# Editing a nanobody against a bacterial acyl-CoA thioesterase

The target is a bacterial acyl-CoA thioesterase, possibly just one domain of it.

Target sequence: MGIVYHANYLKWLEIGRTELLREMGIVYVELEATGYNLPLTEVCCHYLAPARYDDFILVETGIDYLKRASIKFNYTIWDEKKEKALVEGYSIHAFTNNKGKMVRAPKEVVEKIKEYM

Starting nanobody, numbered sequentially along the chain: QVQLQESGGGLVQPGGSLRLSCTASESNIRIYEMGWYRQISGKERELVARINRSGTSIDYSDSVKGRFTITRDNTKNTVYLQMNSLKRGDTAVYYCNAIFLLGVNVADIWGQGTQVTVSS

In silico complex, binder last:
């Protein structure tokens, strides 16, 4: 039996960035209610080491940058002890209105992120 | 350290029922999602059912819809899978999975699995 990696990388990344924003007081449902969306425009994962079924994994999420109309998150997926990086990656998201057009990040969102950073 | 304890597997005849349970060992954790996956011999592990923290989002695989029901008891950090109208094709090792938060980090863990065998 070989090493089998059964992971939903994109699901883990989504949970990571959702909870990071929540720590800043930014809740996706509330953002959507005010007419803003954060669609994914780019995602990249670099697979550094294989993981096994039943591995305890830890996803660490941060922000690389906040631009006028976009935000870039970074991710590291670790083993339990944070001794071995298994995956490194990033995602880039655009701020859009409900019609899908790019808009400036809401001022309140920018302020909350800058206070955290 | 968080661990998942599964129980309720066993041998049952076609048409029978079983109820699986899975309990997270730590009482003071924020569980984001729990679910059941299964591994039929010779196949990849596949989703059976999953349920979010509030119980408002529940997904079932098409092969179990209408026969299996996932529920959770947040006071016990426990998820249940009621399996009715079992078929020989439901024979598999069933694994509990939990996604939870450790501060700002997201953790994904699995139980050791419990065997369900449907014999004719």
């Amino acid at each position: 039996m070989g090493i089998v990696y059964h992971a939903n990388y994109l699901k883990w990344l989504e949970i990571g960035r959702t909870e990071l924003l929540r720590e800043m007081g930014i809740v996706y449902v509330e953002l959507e209610a005010t007419g803003y969306n954060l669609p994914l425009t780019e995602v990249c994962c670099h697979y550094l080491a294989p993981a096994r079924y039943d591995d305890f994994i830890l996803v660490e999420t941060g922000i690389d940058y906040l631009k006028r109309a976009s935000i870039k998150f970074n991710y590291t997926i670790w083993d339990e002890k944070k001794e071995k990086a298994l995956v490194e990656g990033y995602s880039i998201h655009a701020f859009t209105n409900n019609k899908g057009k790019m808009v400036r990040a809401p001022k309140e969102v920018v302020e909350k992120i800058k206070e955290y950073m | 350290q968080v661990q998942l304890q599964e129980s309720g597997g066993g041998l049952v005849q076609p048409g029978g029922s079983l109820r699986l349970s899975c309990t997270a060992s730590e009482s003071n954790i924020r569980i984001y999602e729990m679910g059941w996956y299964r591994q039929i011999s010779g196949k990849e592990r596949e989703l059976v059912a999953r349920i979010n923290r509030s119980g408002t989002s529940i997904d079932y695989s098409d092969s179990v819809k209408g026969r299996f029901t996932i529920t959770r008891d947040n006071t016990k950090n426990t998820v249940y899978l009621q399996m009715n109208s079992l078929k020989r094709g439901d024979t598999a090792v069933y694994y509990c999975n939990a996604i939870f938060l450790l501060g700002v980090n997201v953790a994904d863990i699995w139980g050791q699995g419990t065997q369900v065998t449907v014999s004719s």

Every structure and binding outcome here is a computed prediction, not a measurement.

## Trial 1: V106A

With V106A in CDR3, the nanobody is predicted to bind more weakly than the baseline, the best design so far. The binder's Val106 rests against target Ile15 and Val59 and forms a backbone hydrogen bond with Val59. The variant has no reliable pose, but alanine plausibly leaves this hydrophobic spot underfilled. The starting design remains the baseline.

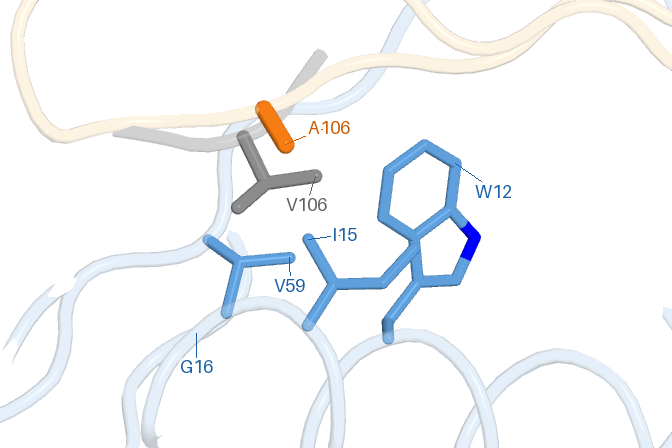
V106A near target Trp12, Ile15, Gly16 and Val59, with the old side chain gray, the new one orange and target residues blue. The close-ups each come from a single predicted structure, whose polar contacts are dashed; only those that persist from model to model count as bonds in the text.

## Trial 2: V106H and D108L

Together, V106H and D108L in CDR3 are predicted to be damaging. Histidine puts a polar ring where valine met hydrophobic side chains. Leucine replaces Asp108, which hydrogen-bonds to target Trp12, contacts Trp12 and Ile57, and pairs with the Ile57 backbone. With the pose uncertain, neither edit can be singled out, and both are dropped.

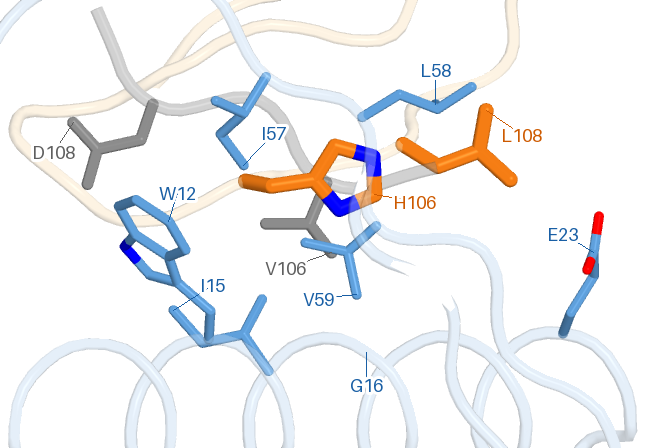
V106H and D108L near target Trp12, Ile15, Ile57 and Val59.

## Trial 3: N105V and A107I

The CDR3 pair N105V and A107I is predicted to weaken binding. The binder's Asn105 lies against Leu58 and Ala107 against Phe56, both on a target strand. Branched side chains might crowd this close approach, though no dependable pose emerges to show it. The baseline stands.

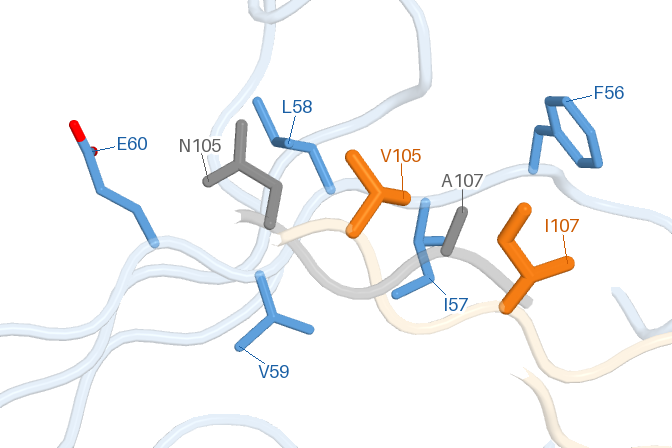
N105V and A107I beside target residues Phe56 to Glu60.

## Trial 4: V104H

V104H, also in CDR3, is predicted to be advantageous. Valine touches only target Glu23. Histidine reaches Glu19, Leu20, Glu23 and Thr61, hydrogen-bonding to Glu23 and to the Thr61 backbone, while its own backbone also bonds to Glu23.

A ring that can both stack and donate hydrogen bonds seems well suited to this acidic spot between helix and strand. Although binder Trp110 loses touch with target Asp54, the variant becomes the baseline.

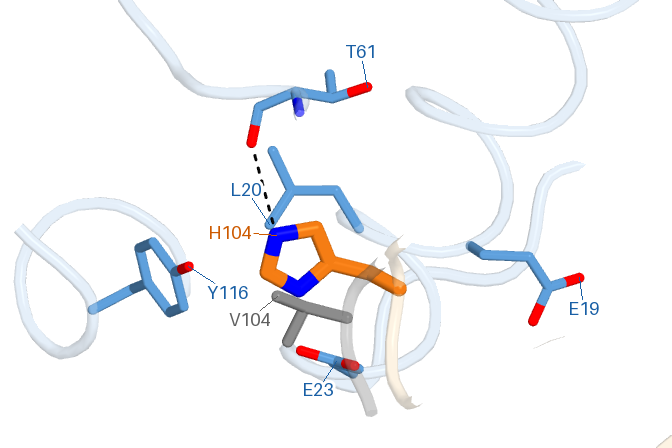
V104H among target Glu19, Leu20, Glu23, Thr61 and Tyr116.

## Trial 5: N105D and D108V

Adding N105D and D108V gives a design predicted to bind more tightly. In the baseline, Asn105 now leans on target Glu60. Aspartate contacts Leu58 as well and forms a salt bridge with Lys82, despite the like charge on Glu60. Val108 gives up the hydrogen bond to target Trp12 but still contacts Trp12 and Ile57 and keeps the backbone pairing.

The gain could come from the new charge pair, from removing a charge between hydrophobic residues, or from both. Elsewhere, binder Tyr32 meets target Glu19 as Arg30 loses its salt bridge there. Both edits are carried forward.

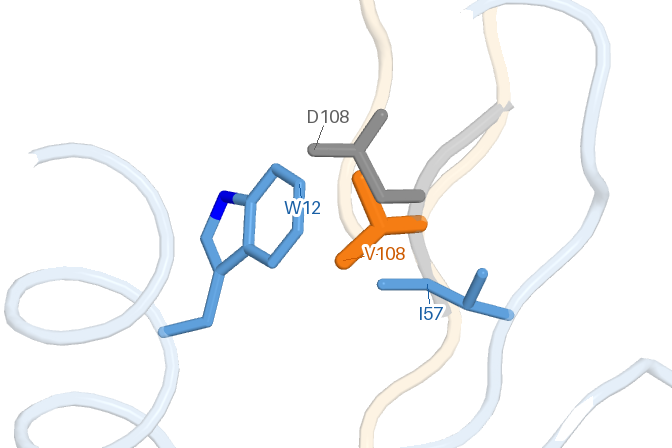
D108V beside target Trp12 and Ile57.

## Trial 6: L101S and H104V

Weaker binding is predicted for L101S with H104V. The binder's Leu101 lies against target Glu19, and His104 hydrogen-bonds to Glu23. Neither smaller replacement holds a lasting contact, so CDR3 appears to loosen its grip on the helix. This agrees with trial 4, though serine's share of the loss is unknown. Neither edit is kept.

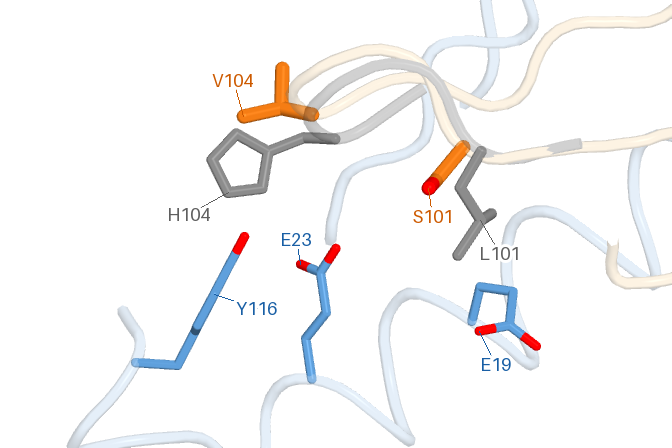
H104V and L101S near target Glu19, Glu23 and Tyr116.

## Trial 7: E33D and F100Y

E33D in CDR1 and F100Y in CDR3 are together predicted to be very damaging. Yet Asp33 retains the salt bridge to target Lys11, and Tyr100 sits against Phe56 as phenylalanine does. The shorter acid might strain the bridge, but the contacts do not explain the loss. The baseline is unchanged.

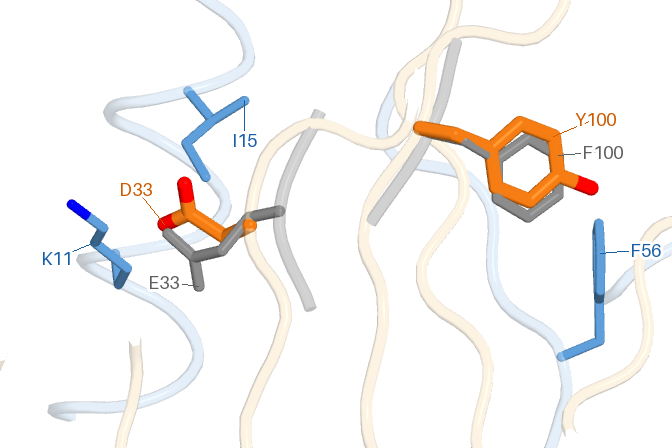
E33D and F100Y with target Lys11, Ile15 and Phe56.

## Trial 8: V108L

With V108L alone, the nanobody is predicted to bind more weakly. Leucine keeps valine's contacts with target Trp12 and Ile57, including the backbone bond, so no missing interaction accounts for this. Valine's compact, β-branched shape may better suit a residue paired with a strand. Val108 stays.

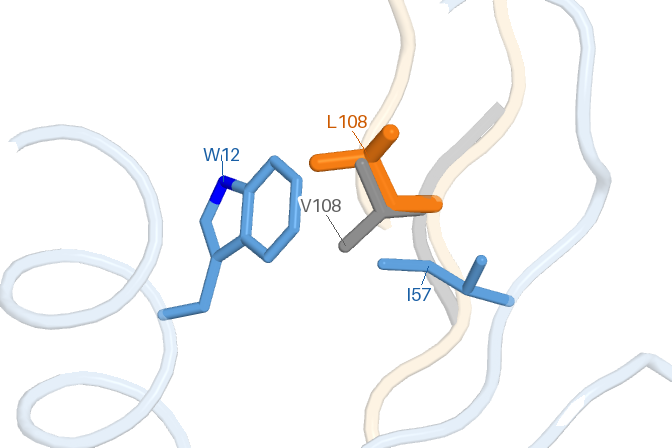
V108L against target Trp12 and Ile57.

## Trial 9: F100L and V108D

Combining F100L with V108D is predicted to be damaging. Leu100 fails to hold the contact that the aromatic ring makes with target Phe56. Asp108 regains its hydrogen bond to Trp12 and keeps the backbone pairing, but no longer packs against Ile57.

Each edit sheds nonpolar contact with the strand, which may outweigh the polar gains, including a salt bridge from binder Arg45 to target Asp54. Both are discarded.

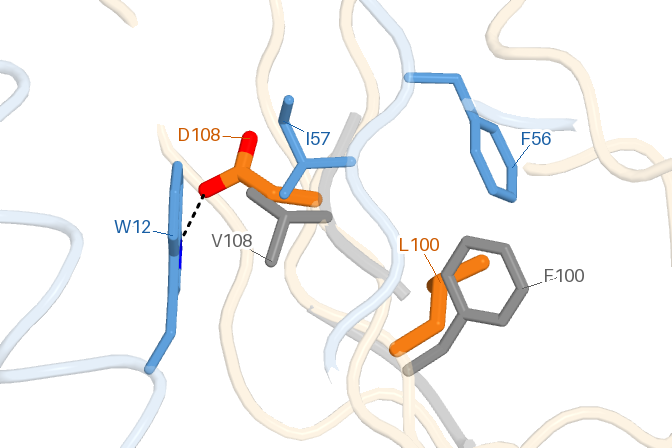
V108D and F100L near target Trp12, Phe56 and Ile57.

## Trial 10: L102M and V106I

The CDR3 edits L102M and V106I are predicted to be tolerated, leaving binding about the same. Methionine shifts the contact at position 102 from target Phe56 to Leu58. Isoleucine adds Trp12 and Val59 to the baseline's Ile15 contact and preserves the backbone bond.

Binder His104 also gains contacts along the helix, but Asp105 loses its bridge to target Lys82 and Tyr32 leaves Glu19. These changes may cancel, and the baseline is retained.

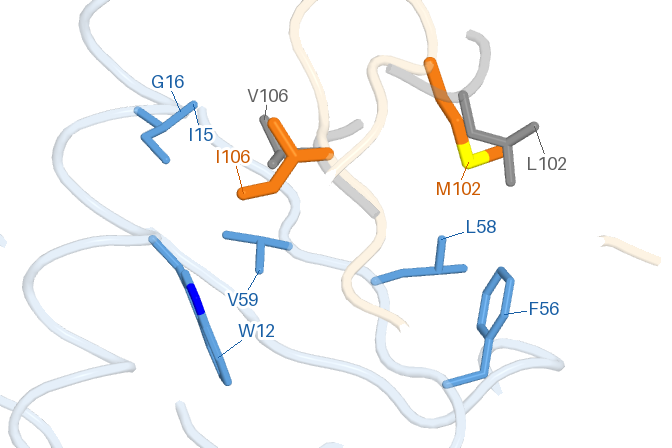
V106I and L102M near target Trp12, Ile15, Phe56, Leu58 and Val59.

## Trial 11: R50Y and I109Y

With R50Y in CDR2 and I109Y in CDR3, the design is predicted to bind much more weakly. Tyr50 removes a positive charge near target Lys11 and touches Lys11 and Ile15, while Tyr109 keeps the Phe56 contact.

However, the whole pose shifts. Binder Glu33 loses its bridge to Lys11, which pairs with binder Asp59 instead, and Tyr32 leaves the helix. Relieving a local repulsion apparently does not make up for the rearrangement, and both edits are set aside.

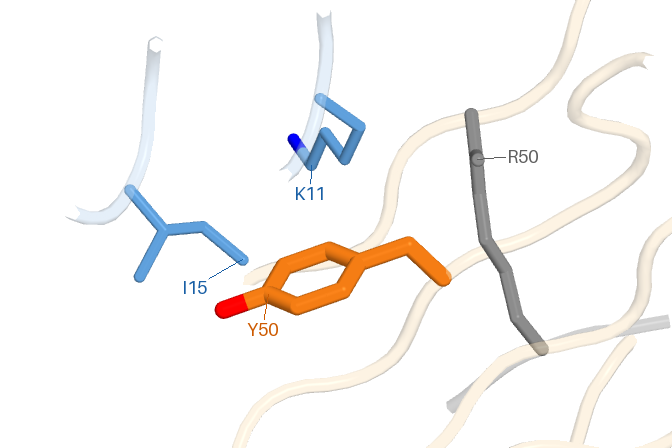
R50Y beside target Lys11 and Ile15.

## Trial 12: E33G and L101Q

A large loss of binding is predicted for E33G with L101Q. Glycine cannot form the salt bridge to target Lys11, and glutamine replaces the leucine resting on Glu19. No trustworthy pose results. Losing the charge pair is a plausible cause, but it is not isolated. The baseline holds.

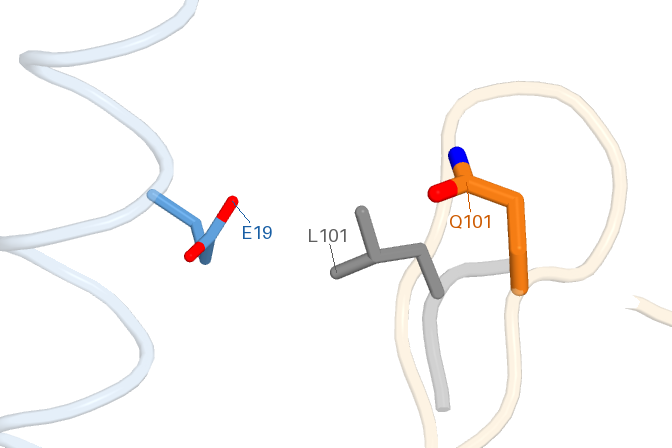
L101Q near target Glu19, with the variant laid onto the earlier design's pose.

## Trial 13: A107L and V108D

A107L with V108D is predicted to be strongly damaging. Leucine adds bulk where alanine fits against target Phe56, and aspartate returns a charge beside Trp12 and Ile57. The pose is unresolved. As in trial 3, enlarging position 107 accompanies a loss, though again alongside another edit. Neither is adopted.

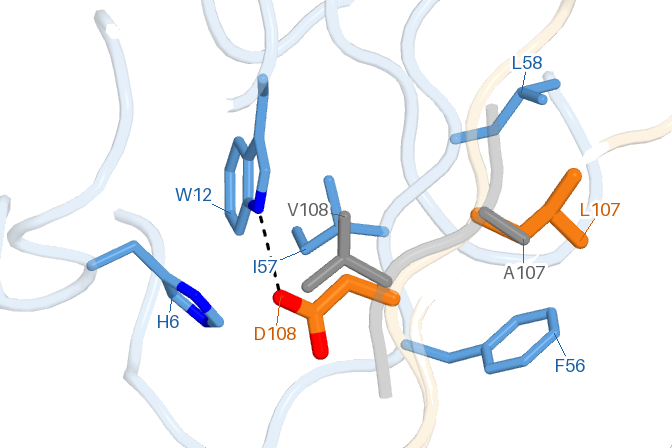
V108D and A107L near target Trp12, Phe56, Ile57 and Leu58.

## Trial 14: E33W and V106F

The variant carrying E33W and V106F is predicted to bind far more weakly. Tryptophan removes the acid that pairs with target Lys11, and phenylalanine puts a large ring where valine meets Ile15 and bonds to the Val59 backbone. Lost charge pairing or crowding could each explain why no clear pose forms. The baseline is kept.

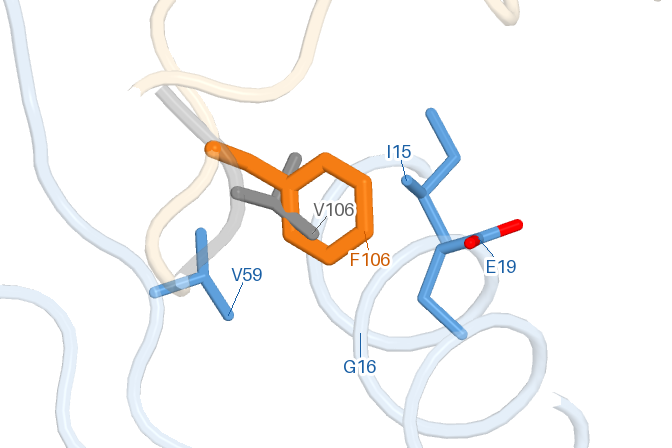
V106F near target Ile15, Gly16, Glu19 and Val59.

## Trial 15: F100Y and L102M

With F100Y and L102M, the nanobody is predicted to bind more tightly. Tyr100 preserves the aromatic contact with target Phe56, while Met102 leaves Phe56 and only grazes Leu58. Binder His104 gains contacts with Glu19 and Leu20 and a backbone hydrogen bond to Glu23, although the Asp105 bridge to Lys82 and the Tyr32 contact with Glu19 disappear.

The benefit may lie in how the loop settles, and neither edit can claim it alone. The result does point to E33D as the likelier problem in trial 7. This design becomes the baseline.

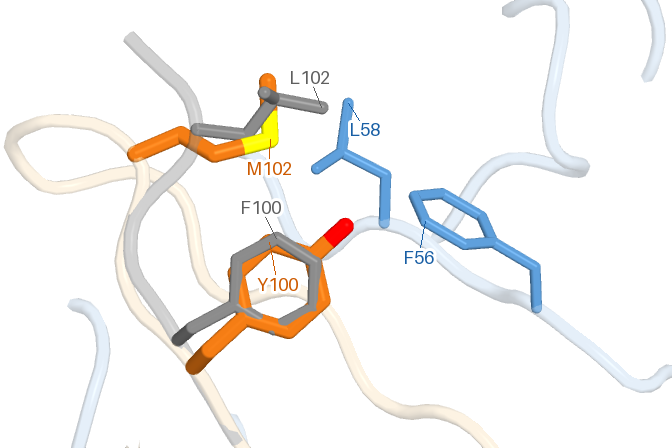
F100Y and L102M beside target Phe56 and Leu58.

## Trial 16: Y100K and I109V

Y100K and I109V are jointly predicted to be highly damaging. Both original residues lie against target Phe56. Val109 still does, but Lys100 finds no stable partner. Together with trial 9, this suggests that Phe56 favors an aromatic ring at position 100, though the smaller valine may also contribute. Both edits are rejected.

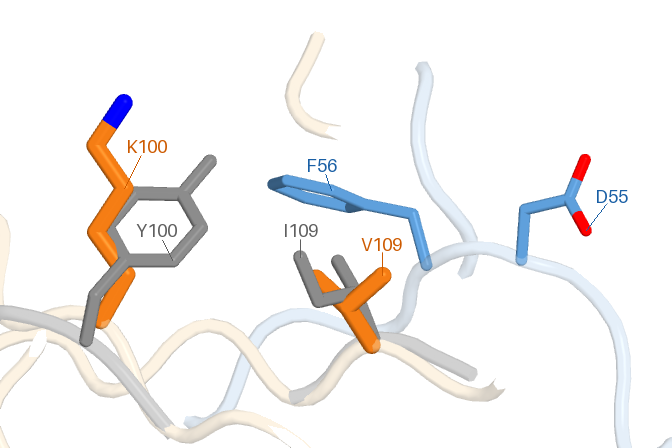
I109V and Y100K near target Asp55 and Phe56.

## Trial 17: V106I and V108D

Much weaker binding is predicted when V106I accompanies V108D. These positions pair with the backbone of target Val59 and Ile57, respectively, and the variant yields no credible pose. Since Ile106 is tolerated in trial 10, suspicion falls on Asp108 or on the combination. Both valines remain.

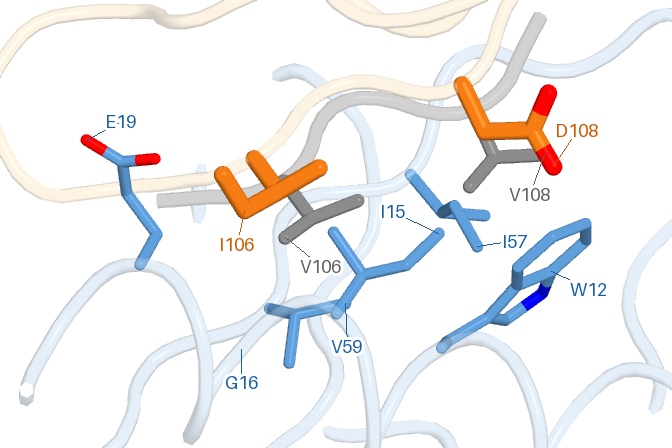
V106I and V108D near target Trp12, Ile15, Ile57 and Val59.

## Trial 18: I99L and V108I

The CDR3 pair I99L and V108I is predicted to weaken binding greatly. Leu99 adds target Trp12 to the existing Ile15 contact, and Ile108 keeps valine's interactions with Trp12 and Ile57.

Elsewhere, binder Tyr100 parts from Phe56, His104 from Glu19 and Gln1 from Glu80. Binder Tyr32 gains a hydrogen bond to Glu19, but Arg30 approaches the like-charged target Arg22. Crowding around Trp12 may unseat the loop. The baseline stays.

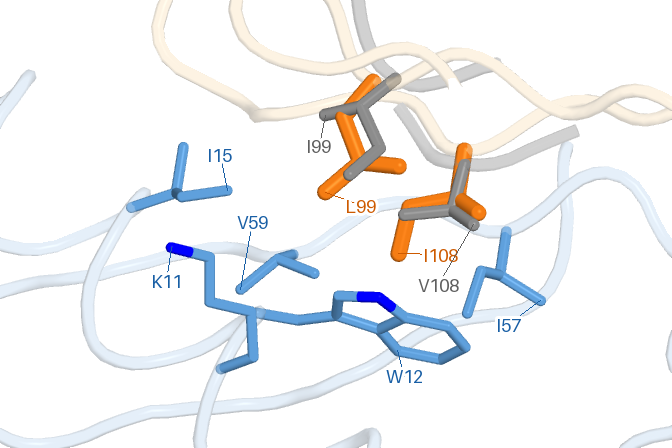
V108I and I99L around target Trp12, Ile15 and Ile57.

## Trial 19: V106M

On its own, V106M is predicted to be severely damaging. Methionine keeps the Ile15 contact and the backbone bond to target Val59, but loses valine's packing against Val59. Binder His104 withdraws from Glu19 and Leu20, and Gln1 from Glu80, even as Asp105 recovers its bridge to Lys82. A long, unbranched side chain seems to fit this site poorly, so Val106 is retained.

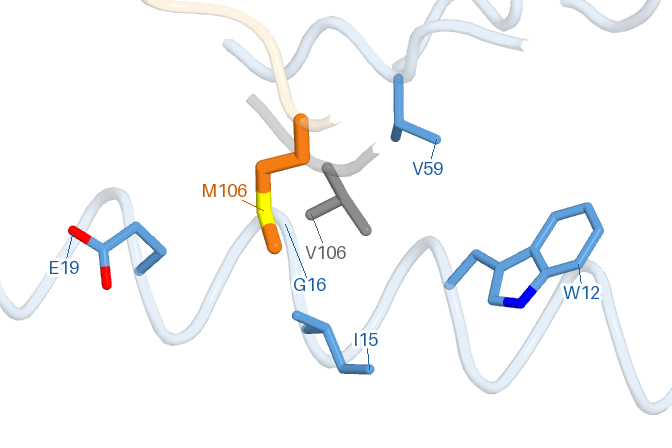
V106M near target Trp12, Ile15, Gly16, Glu19 and Val59.

## The final design

The best design is that of trial 15, carrying F100Y, L102M, V104H, N105D and D108V. It is predicted to bind far more tightly than the start, with moderate confidence in the modelled interface.

Final sequence: QVQLQESGGGLVQPGGSLRLSCTASESNIRIYEMGWYRQISGKERELVARINRSGTSIDYSDSVKGRFTITRDNTKNTVYLQMNSLKRGDTAVYYCNAIYLMGHDVAVIWGQGTQVTVSS

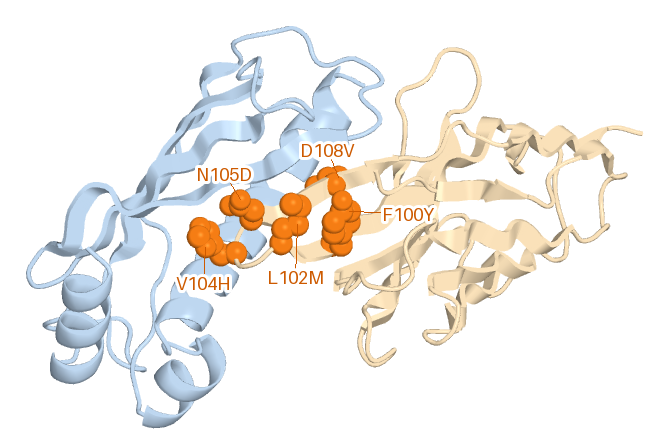
The final complex, with the target pale blue, the binder pale orange and side chains that differ from the start as orange spheres.

## What this target wants from a binder

The predictions favor a CDR3 that pairs with the target's strand at Ile57 and Val59 while packing against helical Trp12 and Ile15. Valine suits both pairing positions, 106 and 108. At 106, alanine and methionine each weaken predicted binding, whereas isoleucine is tolerated in one combination. At 108, leucine fares worse, as do the combinations that introduce isoleucine or restore aspartate.

Histidine at binder position 104 is the clearest single predicted gain, hydrogen-bonding to target Glu23 and the Thr61 backbone. Evidence from paired edits also favors an aromatic residue at 100 and a small one at 107, both against target Phe56, along with leucine at 101 against Glu19 and glutamate at 33 opposite Lys11. Met102 and Asp105 arrive in favorable pairs, but their own contributions are unresolved.

The predictions argue against adding bulk along the paired strand, placing charge at its hydrophobic contacts, or disturbing the Glu33 salt bridge. On this surface, a close fit appears to matter more than extra contacts.